Shaping a minibinder against a metallo-beta-lactamase domain protein

The target, a metallo-beta-lactamase domain-containing protein from Candidatus Tagabacteria: MTIKKIVVGPFETNCYLIADSRTKEVVIVDPGAEAEKILSTIKKSDLKPKFILLTHEHPDHAGALEFIVEAADIECRSARDGDEIELGNLKIKAMATSGHTPKSFCYFIEDNIFSGDTLFKRGIGRTDLEGGDYNAIKKSLRRLMEFPDNFKVWPGHGEKTTIAEEKKNNPFLTF

The starting design, a 68-residue minibinder: MERLLRELRRALRDRRLSRMDREMVRMMIDRFRSNGRNPDPRGPAGTMSKEQRERFYRSVDRFLRRLR

In silico complex, binder last:
């Protein structure tokens, strides 16, 4: 399995390409902008785009969606809490993590968490935009903290981190 | 810059603006009002450098030109 981060758009959103090394199949997570840069990276890496996943529908995470759907002839897969989604030989687990938005998700593959805008390095998602809910994000964050310490967290913005690091150093996880 | 903020506020009044672009404009306005910082004190820590703020302003200006 390979993970590539492409930073896109005015809010520097992390678009992730997650590929099965054996089948070369790739999922695009949060194609927020710069569709041609995303598609060019896929082509240069000899990857086969299969579908798109969104952690949430804010425009900085979904801004290139329609262009990529049309240009690559793929679809955005909707998810429900607890869904298992196949990508080649990989299994992606979806967990509903409402709070930043009502329909926010994290995606899990092996020991990796794609947390969108729920958990950041030393931060948590804002809840003051439309549909935000602080009590909901607290519940979601508690569920995330139950994962093993060595799990890697790939946030929607900023640097990657770990569950262990955020338990120790995140000032906003003291509920 | 006051000019970019005025143009963003004007764009919000355009009824032809798509839902996605309207949400983007709102997010950009919010970032301006916080001097480029995440306005939620519980969000990612840190203040944008002068260079990061200038990149953001250029991105906003580019976005506004595309709306024309």
């Amino acid at each position: 399995m390979t993970i590539k981060k492409i930073v896109v758009g005015p809010f520097e959103t992390n678009c992730y390409l997650i590929a099965d090394s054996r089948t070369k199949e790739v999922v695009i997570v949060d194609p927020g902008a710069e569709a041609e840069k995303i598609l060019s990276t896929i082509k240069k890496s000899d990857l086969k785009p299969k579908f798109i996943l969104l952690t949430h529908e804010h425009p900085d995470h979904a801004g290139a969606l329609e262009f990529i759907v049309e240009a690559a002839d793929i679809e955005c897969r909707s998810a429900r809490d607890g869904d298992e989604i196949e990508l080649g030989n990989l299994k992606i687990k979806a967990m509903a993590t409402s709070g930043h938005t009502p329909k926010s998700f994290c995606y899990f593959i092996e020991d990796n968490i794609f947390s969108g805008d729920t958990l950041f390095k030393r931060g948590i998602g804002r809840t003051d935009l439309e549909g935000g809910d602080y009590n909901a994000i607290k519940k979601s964050l508690r569920r995330l903290m139950e994962f093993p310490d060595n799990f890697k967290v790939w946030p929607g913005h900023g640097e990657k981190t770990t569950i262990a690091e955020e338990k120790k150093n995140n000032p906003f996880l003291t509920f | 810059m006051e000019r970019l903020l005025r143009e963003l506020r004007r764009a919000l009044r355009d009824r032809r603006l798509s839902r996605m672009d309207r949400e983007m404009v709102r997010m950009m306005i919010d970032r301006f009002r916080s001097n480029g910082r995440n306005p939620d004190p519980r969000g990612p820590a840190g203040t944008m450098s002068k260079e990061q703020r200038e990149r953001f302003y250029r991105s906003v200006d580019r976005f506004l030109r595309r709306l024309r």

The site consists mostly of target loops, carrying P10, F11, E12, F120, I124, R126 and F172, along with helical residues P59 and D60. The binder meets it with its second and third helices and the loop between them. All structures and binding effects here are computed, not measured, and may be mistaken.

Each round mutates the binder's parent sequence, the best design so far, and is judged against it.

Round 1. Problem: What do P41I and R42V do in the binder's loop? Solution: They are predicted to improve binding, and both are carried forward. P41 only grazes the target's F172, whereas I41 rests against the target's F120. V42 gives up arginine's hydrogen bond to target T127 but keeps the backbone bond to target I124 and adds contact with target R126. Greasy side chains plausibly suit this aromatic patch, though neither mutation is tested alone.

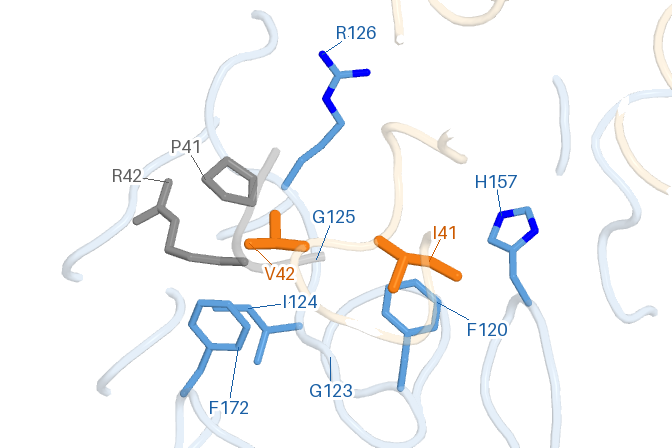
R42V and P41I near target F120, I124, R126 and F172, with old side chains gray, new ones orange and target residues blue. Dashes in these pictures mark polar contacts in a single prediction; a bond that most other predictions lack is treated as absent in the text.

Round 2. Problem: How does the binder fare with M24I, V42K and F56E? Solution: It is expected to be a much weaker binder, and the parent sequence stays. No reliable pose emerges. In the parent, M24 and F56 both cover the target's P10 and F11, so reshaping one and charging the other may disrupt that nonpolar patch. K42 also brings a positive charge near target R126.

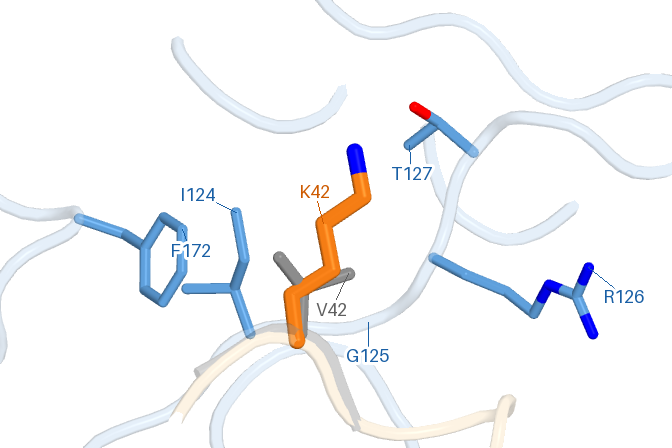
V42K beside target I124, R126 and F172.

Round 3. Problem: What follows from the helix mutations D30E, R31A and S59A? Solution: The trio is predicted to stabilize the complex and joins the parent sequence. Each position keeps its partner on the target: E30 forms a salt bridge with R126, A31 touches F11, and A59 touches P10. The binder's N38 gains a hydrogen bond to target H157, and its P39 reaches target F11. Trimming the long arginine may let the loop settle closer.

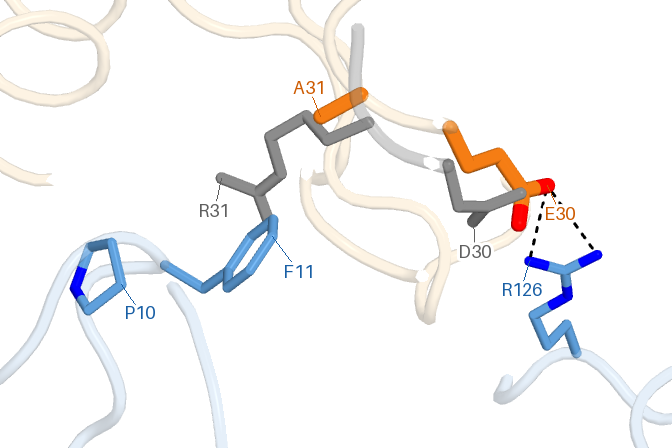
R31A and D30E with target P10, F11 and R126.

Round 4. Problem: What about E23M, in the second helix, with D40S in the loop? Solution: This design is superior by the score and becomes the parent sequence. D40 sits near two like charges, the target's D60 and D117. Neutral S40 hydrogen bonds to that D117 instead and keeps the backbone bond to target R126. M23 extends its position's contact from target P59 to H58 as well. Less repulsion and broader packing could both contribute.

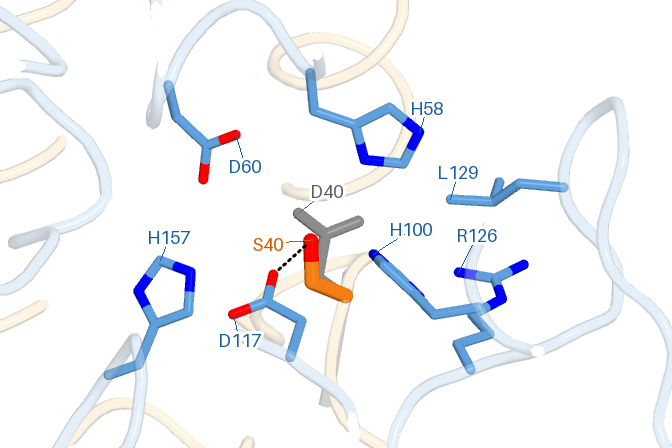
D40S among target D60, H100, D117 and R126.

Round 5. Problem: How do I41L, V42L and P44M affect the loop? Solution: They are predicted to impair binding severely and are dropped. The leucines keep their predecessors' partners, L42 adds target I124, and M44 remains at the fringe. Elsewhere, the binder's M24 and M48 lose target P10 and F11, respectively. Side-chain branching may help shape the loop, but the local contacts do not explain so large a loss.

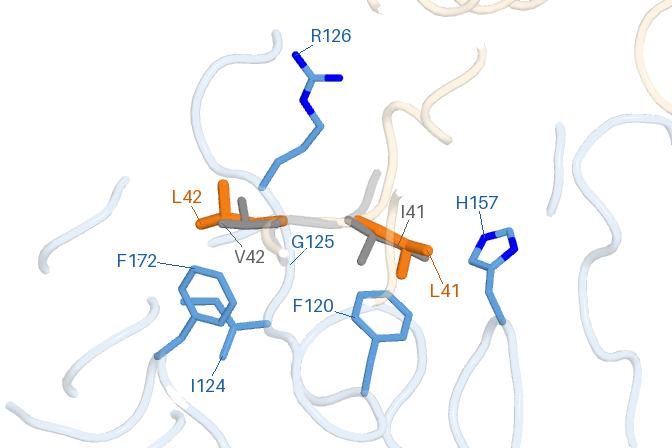
V42L and I41L with target F120, I124, H157 and F172.

Round 6. Problem: What is the effect of M28L, S40D and R55F? Solution: The design is predicted to bind far worse and is set aside. Its placement is uncertain. D40 restores a negative charge by the target's acidic residues, F55 cannot form the salt bridge to target E12, and L28 alters a side chain lying on target P10 and F11. Earlier parents dock with D40, so that mutation is unlikely to be the whole explanation.

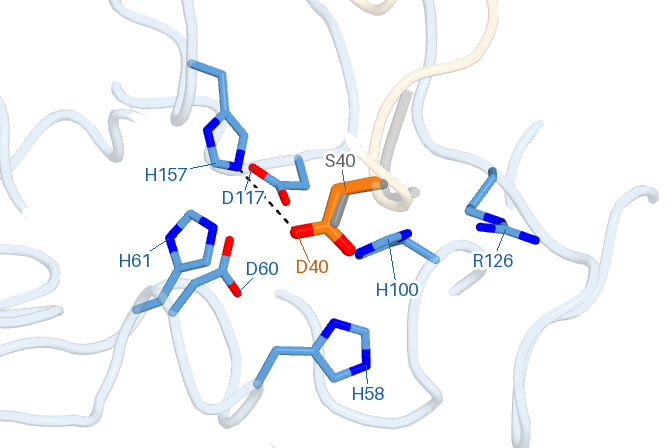
S40D near target D60, D117 and R126.

Round 7. Problem: Where do I41V, V42S and F56Y lead? Solution: The result is far inferior by the score, leaving the parent sequence in place. V41 and Y56 keep the same partners. S42 retains the backbone bond to target I124 but no longer lies against target R126, which also loses packing with the binder's E30. Smaller loop side chains may cover this surface less well, although the tyrosine's added hydroxyl could matter too.

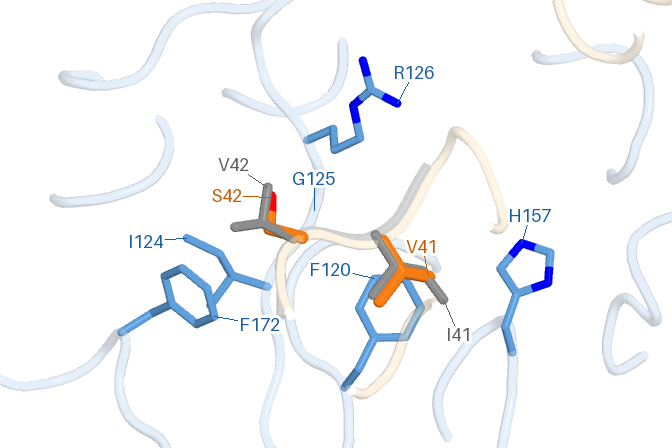
V42S and I41V beside target F120, I124, R126 and F172.

Round 8. Problem: What happens with A31G, V42A and R55Y? Solution: They are predicted to destabilize the complex greatly, and none is kept. G31 loses the target's F11, and glycine tends to loosen helices. Y55 trades the salt bridge with target E12 for packing on target P10 and E12 and a hydrogen bond to the backbone of target G9. A42 keeps valine's partners, so the clearest losses lie at the other two positions.

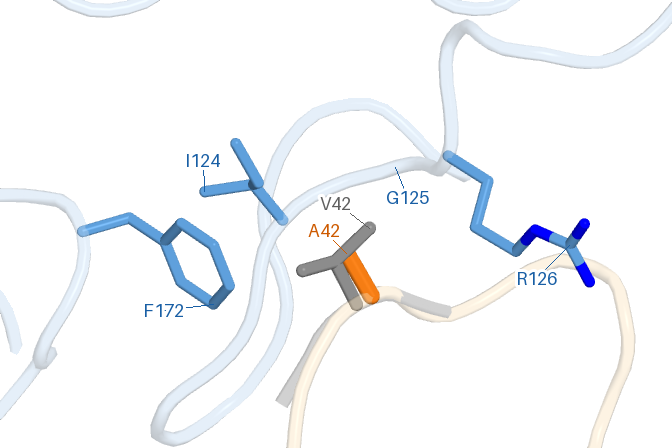
V42A with target I124, R126 and F172.

Round 9. Problem: How does the pair E30S and P39A perform? Solution: A much weaker binder is expected, so the parent sequence stands. S30 still hydrogen bonds to the target's R126, but the charge pairing and packing are gone. A39 keeps proline's contacts without its rigid ring. A weaker hold on that arginine and a more flexible loop are both plausible causes.

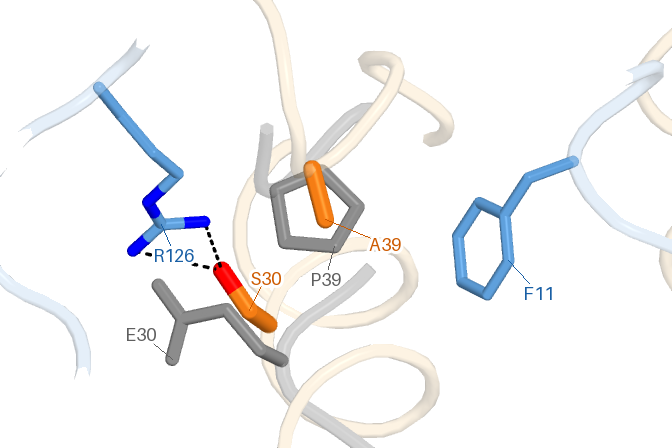
P39A and E30S with target F11 and R126.

Round 10. Problem: What comes of M20K, I41L and A59S? Solution: Binding is predicted to be heavily impaired, and the mutations are discarded. M20 lies against the target's P59 and A62, while K20 merely brushes them, as might be expected of a charged tip on a nonpolar surface. L41 and S59 keep their partners, but the binder's A31 loses target F11. L41 also features in round 5, though never alone.

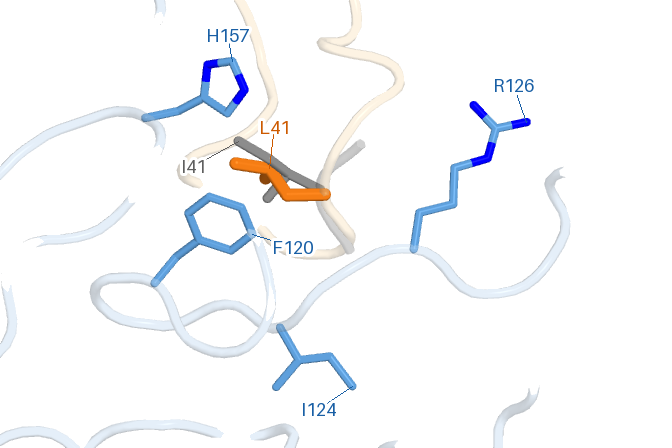
I41L near target F120 and H157.

Round 11. Problem: How do the helices respond to M23R and F56I? Solution: The design is predicted to bind much worse and goes no further. R23 keeps target P59 but loses H58. I56 still touches target P10 and F11, yet the binder's M24 and M28 both slip off that P10. The flat phenylalanine ring may support this cluster in a way isoleucine cannot.

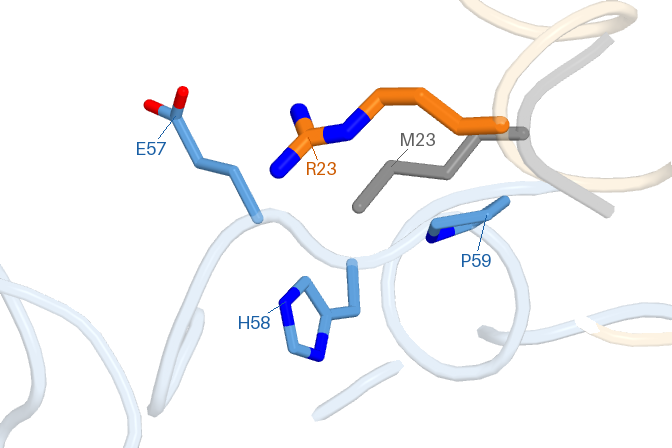
M23R beside target E57, H58 and P59.

Round 12. Problem: What do M23Y, S40Y and F56M bring? Solution: They are far inferior by the score and are not retained. Y23 adds a hydrogen bond to the target's H58. Y40 spreads across target F11, D60, L129 and H157 but loses serine's bond to D117. M56 lets go of target P10, and the binder's M27 and A31 lose target P59 and F11, respectively. New contacts from bulky rings may come at the expense of the surrounding fit.

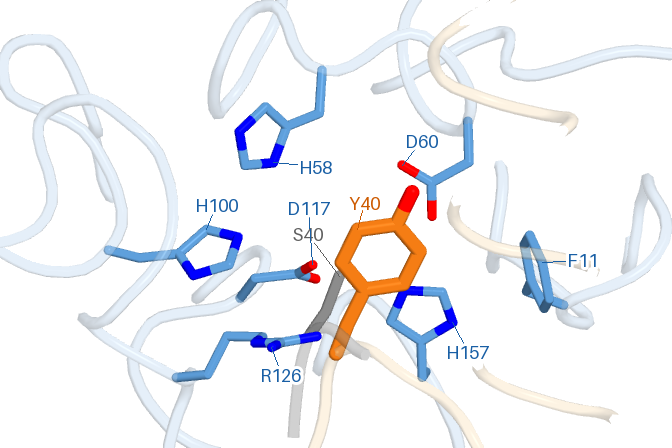
S40Y among target F11, D60, D117 and H157.

Round 13. Problem: What is the outcome of A31D with M48L? Solution: The complex is predicted to be strongly destabilized, so the parent sequence remains. The binder has no dependable pose. Both original residues touch the target's F11. Aspartate would place a charge against that ring, and leucine has less reach than methionine, so either could be responsible.

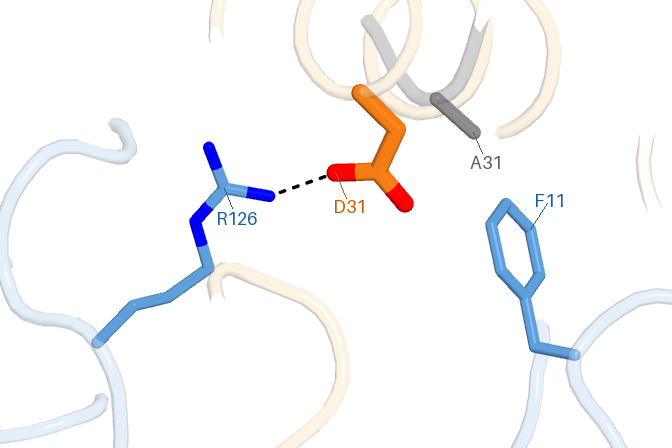
A31D near target F11 and R126.

Round 14. Problem: How do two arginines, A31R and P39R, change things? Solution: This version is expected to be a far weaker binder and is dropped. R31 keeps target F11 and hydrogen bonds to the backbone of target P10. R39 loses that F11 and puts a positive charge beside target R126. Repulsion there is a reasonable suspect, though R31 also reverses part of round 3.

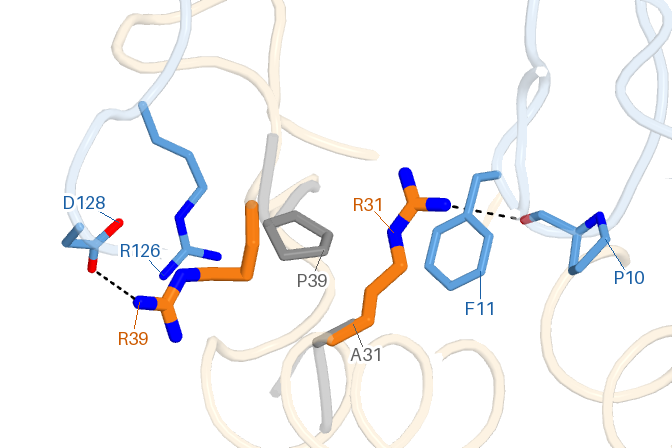
P39R and A31R with target P10, F11 and R126.

Round 15. Problem: What results from A31I, P39L and A45P? Solution: They are predicted to impair binding greatly and are left behind. The binder shifts on the target. I31 meets target L129 instead of F11, L39 loses both target F11 and the backbone bond to R126, and P45 makes no lasting contact. Added bulk or a changed loop shape may force the move.

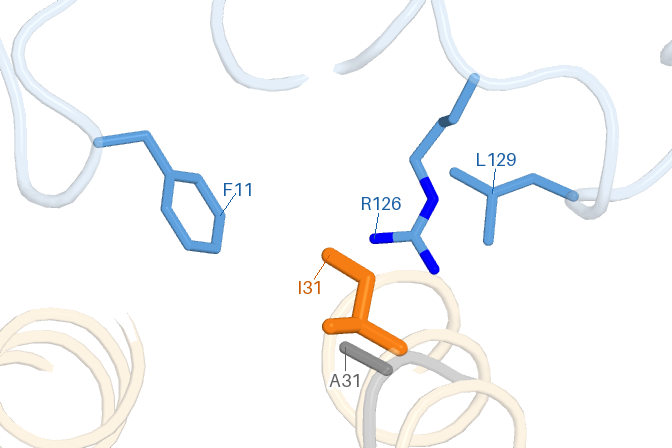
A31I with target F11, R126 and L129, the old binder overlaid on the new pose.

Round 16. Problem: What do the loop mutations I41E and A45Y do? Solution: The design is predicted to bind far worse, and the parent sequence is unchanged. E41 leaves the target's F120 and H157 and only skims its I124 and R126, while Y45 finds no stable partner. Replacing a nonpolar anchor with a charge is the likelier cause.

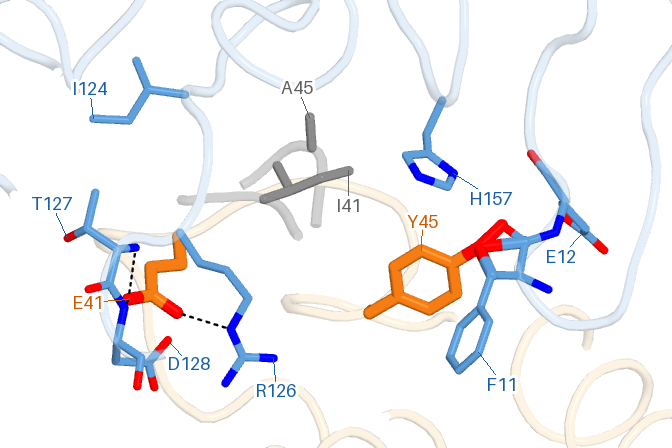
I41E and A45Y with target I124, R126 and H157, the old binder overlaid on the new pose.

Round 17. Problem: What about M1S at the binder's tip, with R53Y and Y57E in its third helix? Solution: They are predicted to improve binding and are carried forward. None of these positions holds a steady target contact before or after, although the binder's M27 gains target D60. An effect on the binder's own fold is possible, but the contacts leave the gain largely unexplained.

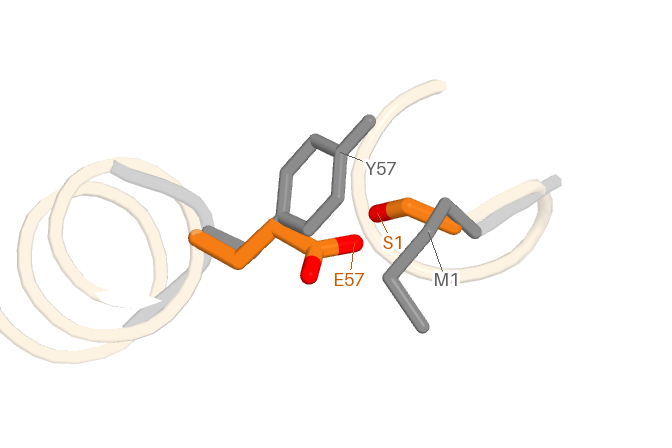
M1S and Y57E, with no target residue close enough to be drawn.

The best design combines rounds 1, 3, 4 and 17. It has a confidently modelled interface and is predicted to bind far better than the starting design.

Its sequence: SERLLRELRRALRDRRLSRMDRMMVRMMIEAFRSNGRNPSIVGPAGTMSKEQYERFERAVDRFLRRLR

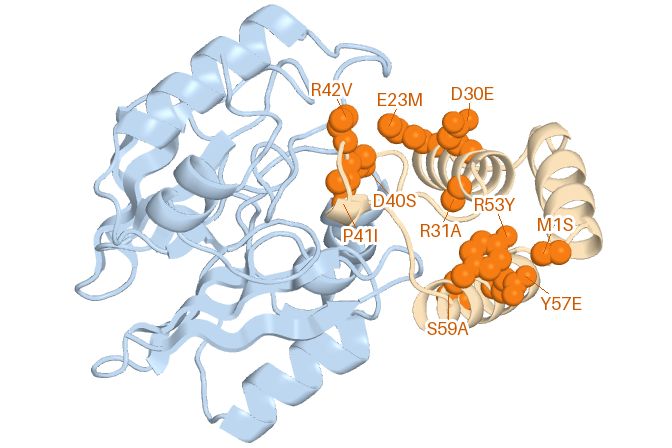
The final complex, with the target pale blue, the binder pale orange and side chains that differ from the start as orange spheres.

So what does this target want? Since mutations come in groups, preferences at single positions are inferences. The predictions favor a nonpolar cover for the target's P10 and F11, made from binder M24, M28, P39, M48 and F56 with small alanines at 31 and 59. Binder methionines at 20, 23, 24 and 27 cover the target's P59 and its neighbors.

In the binder's loop, the predictions favor small, neutral S40 near the target's acidic residues, followed by branched, nonpolar I41 against target F120 and H157 and V42 against target R126 and F172. Backbone hydrogen bonds tie binder positions 40 and 42 to target R126 and I124, and binder N38 bonds to target H157. Two salt bridges complete the interface: binder E30 with target R126, and binder R55 with target E12.

The predictions argue against putting charges on the nonpolar patches, setting like charges together, adding bulk at binder positions 31 and 40, or giving up either salt bridge. Even conservative replacements at binder positions 41, 42 and 56 appear only in designs predicted to bind much worse.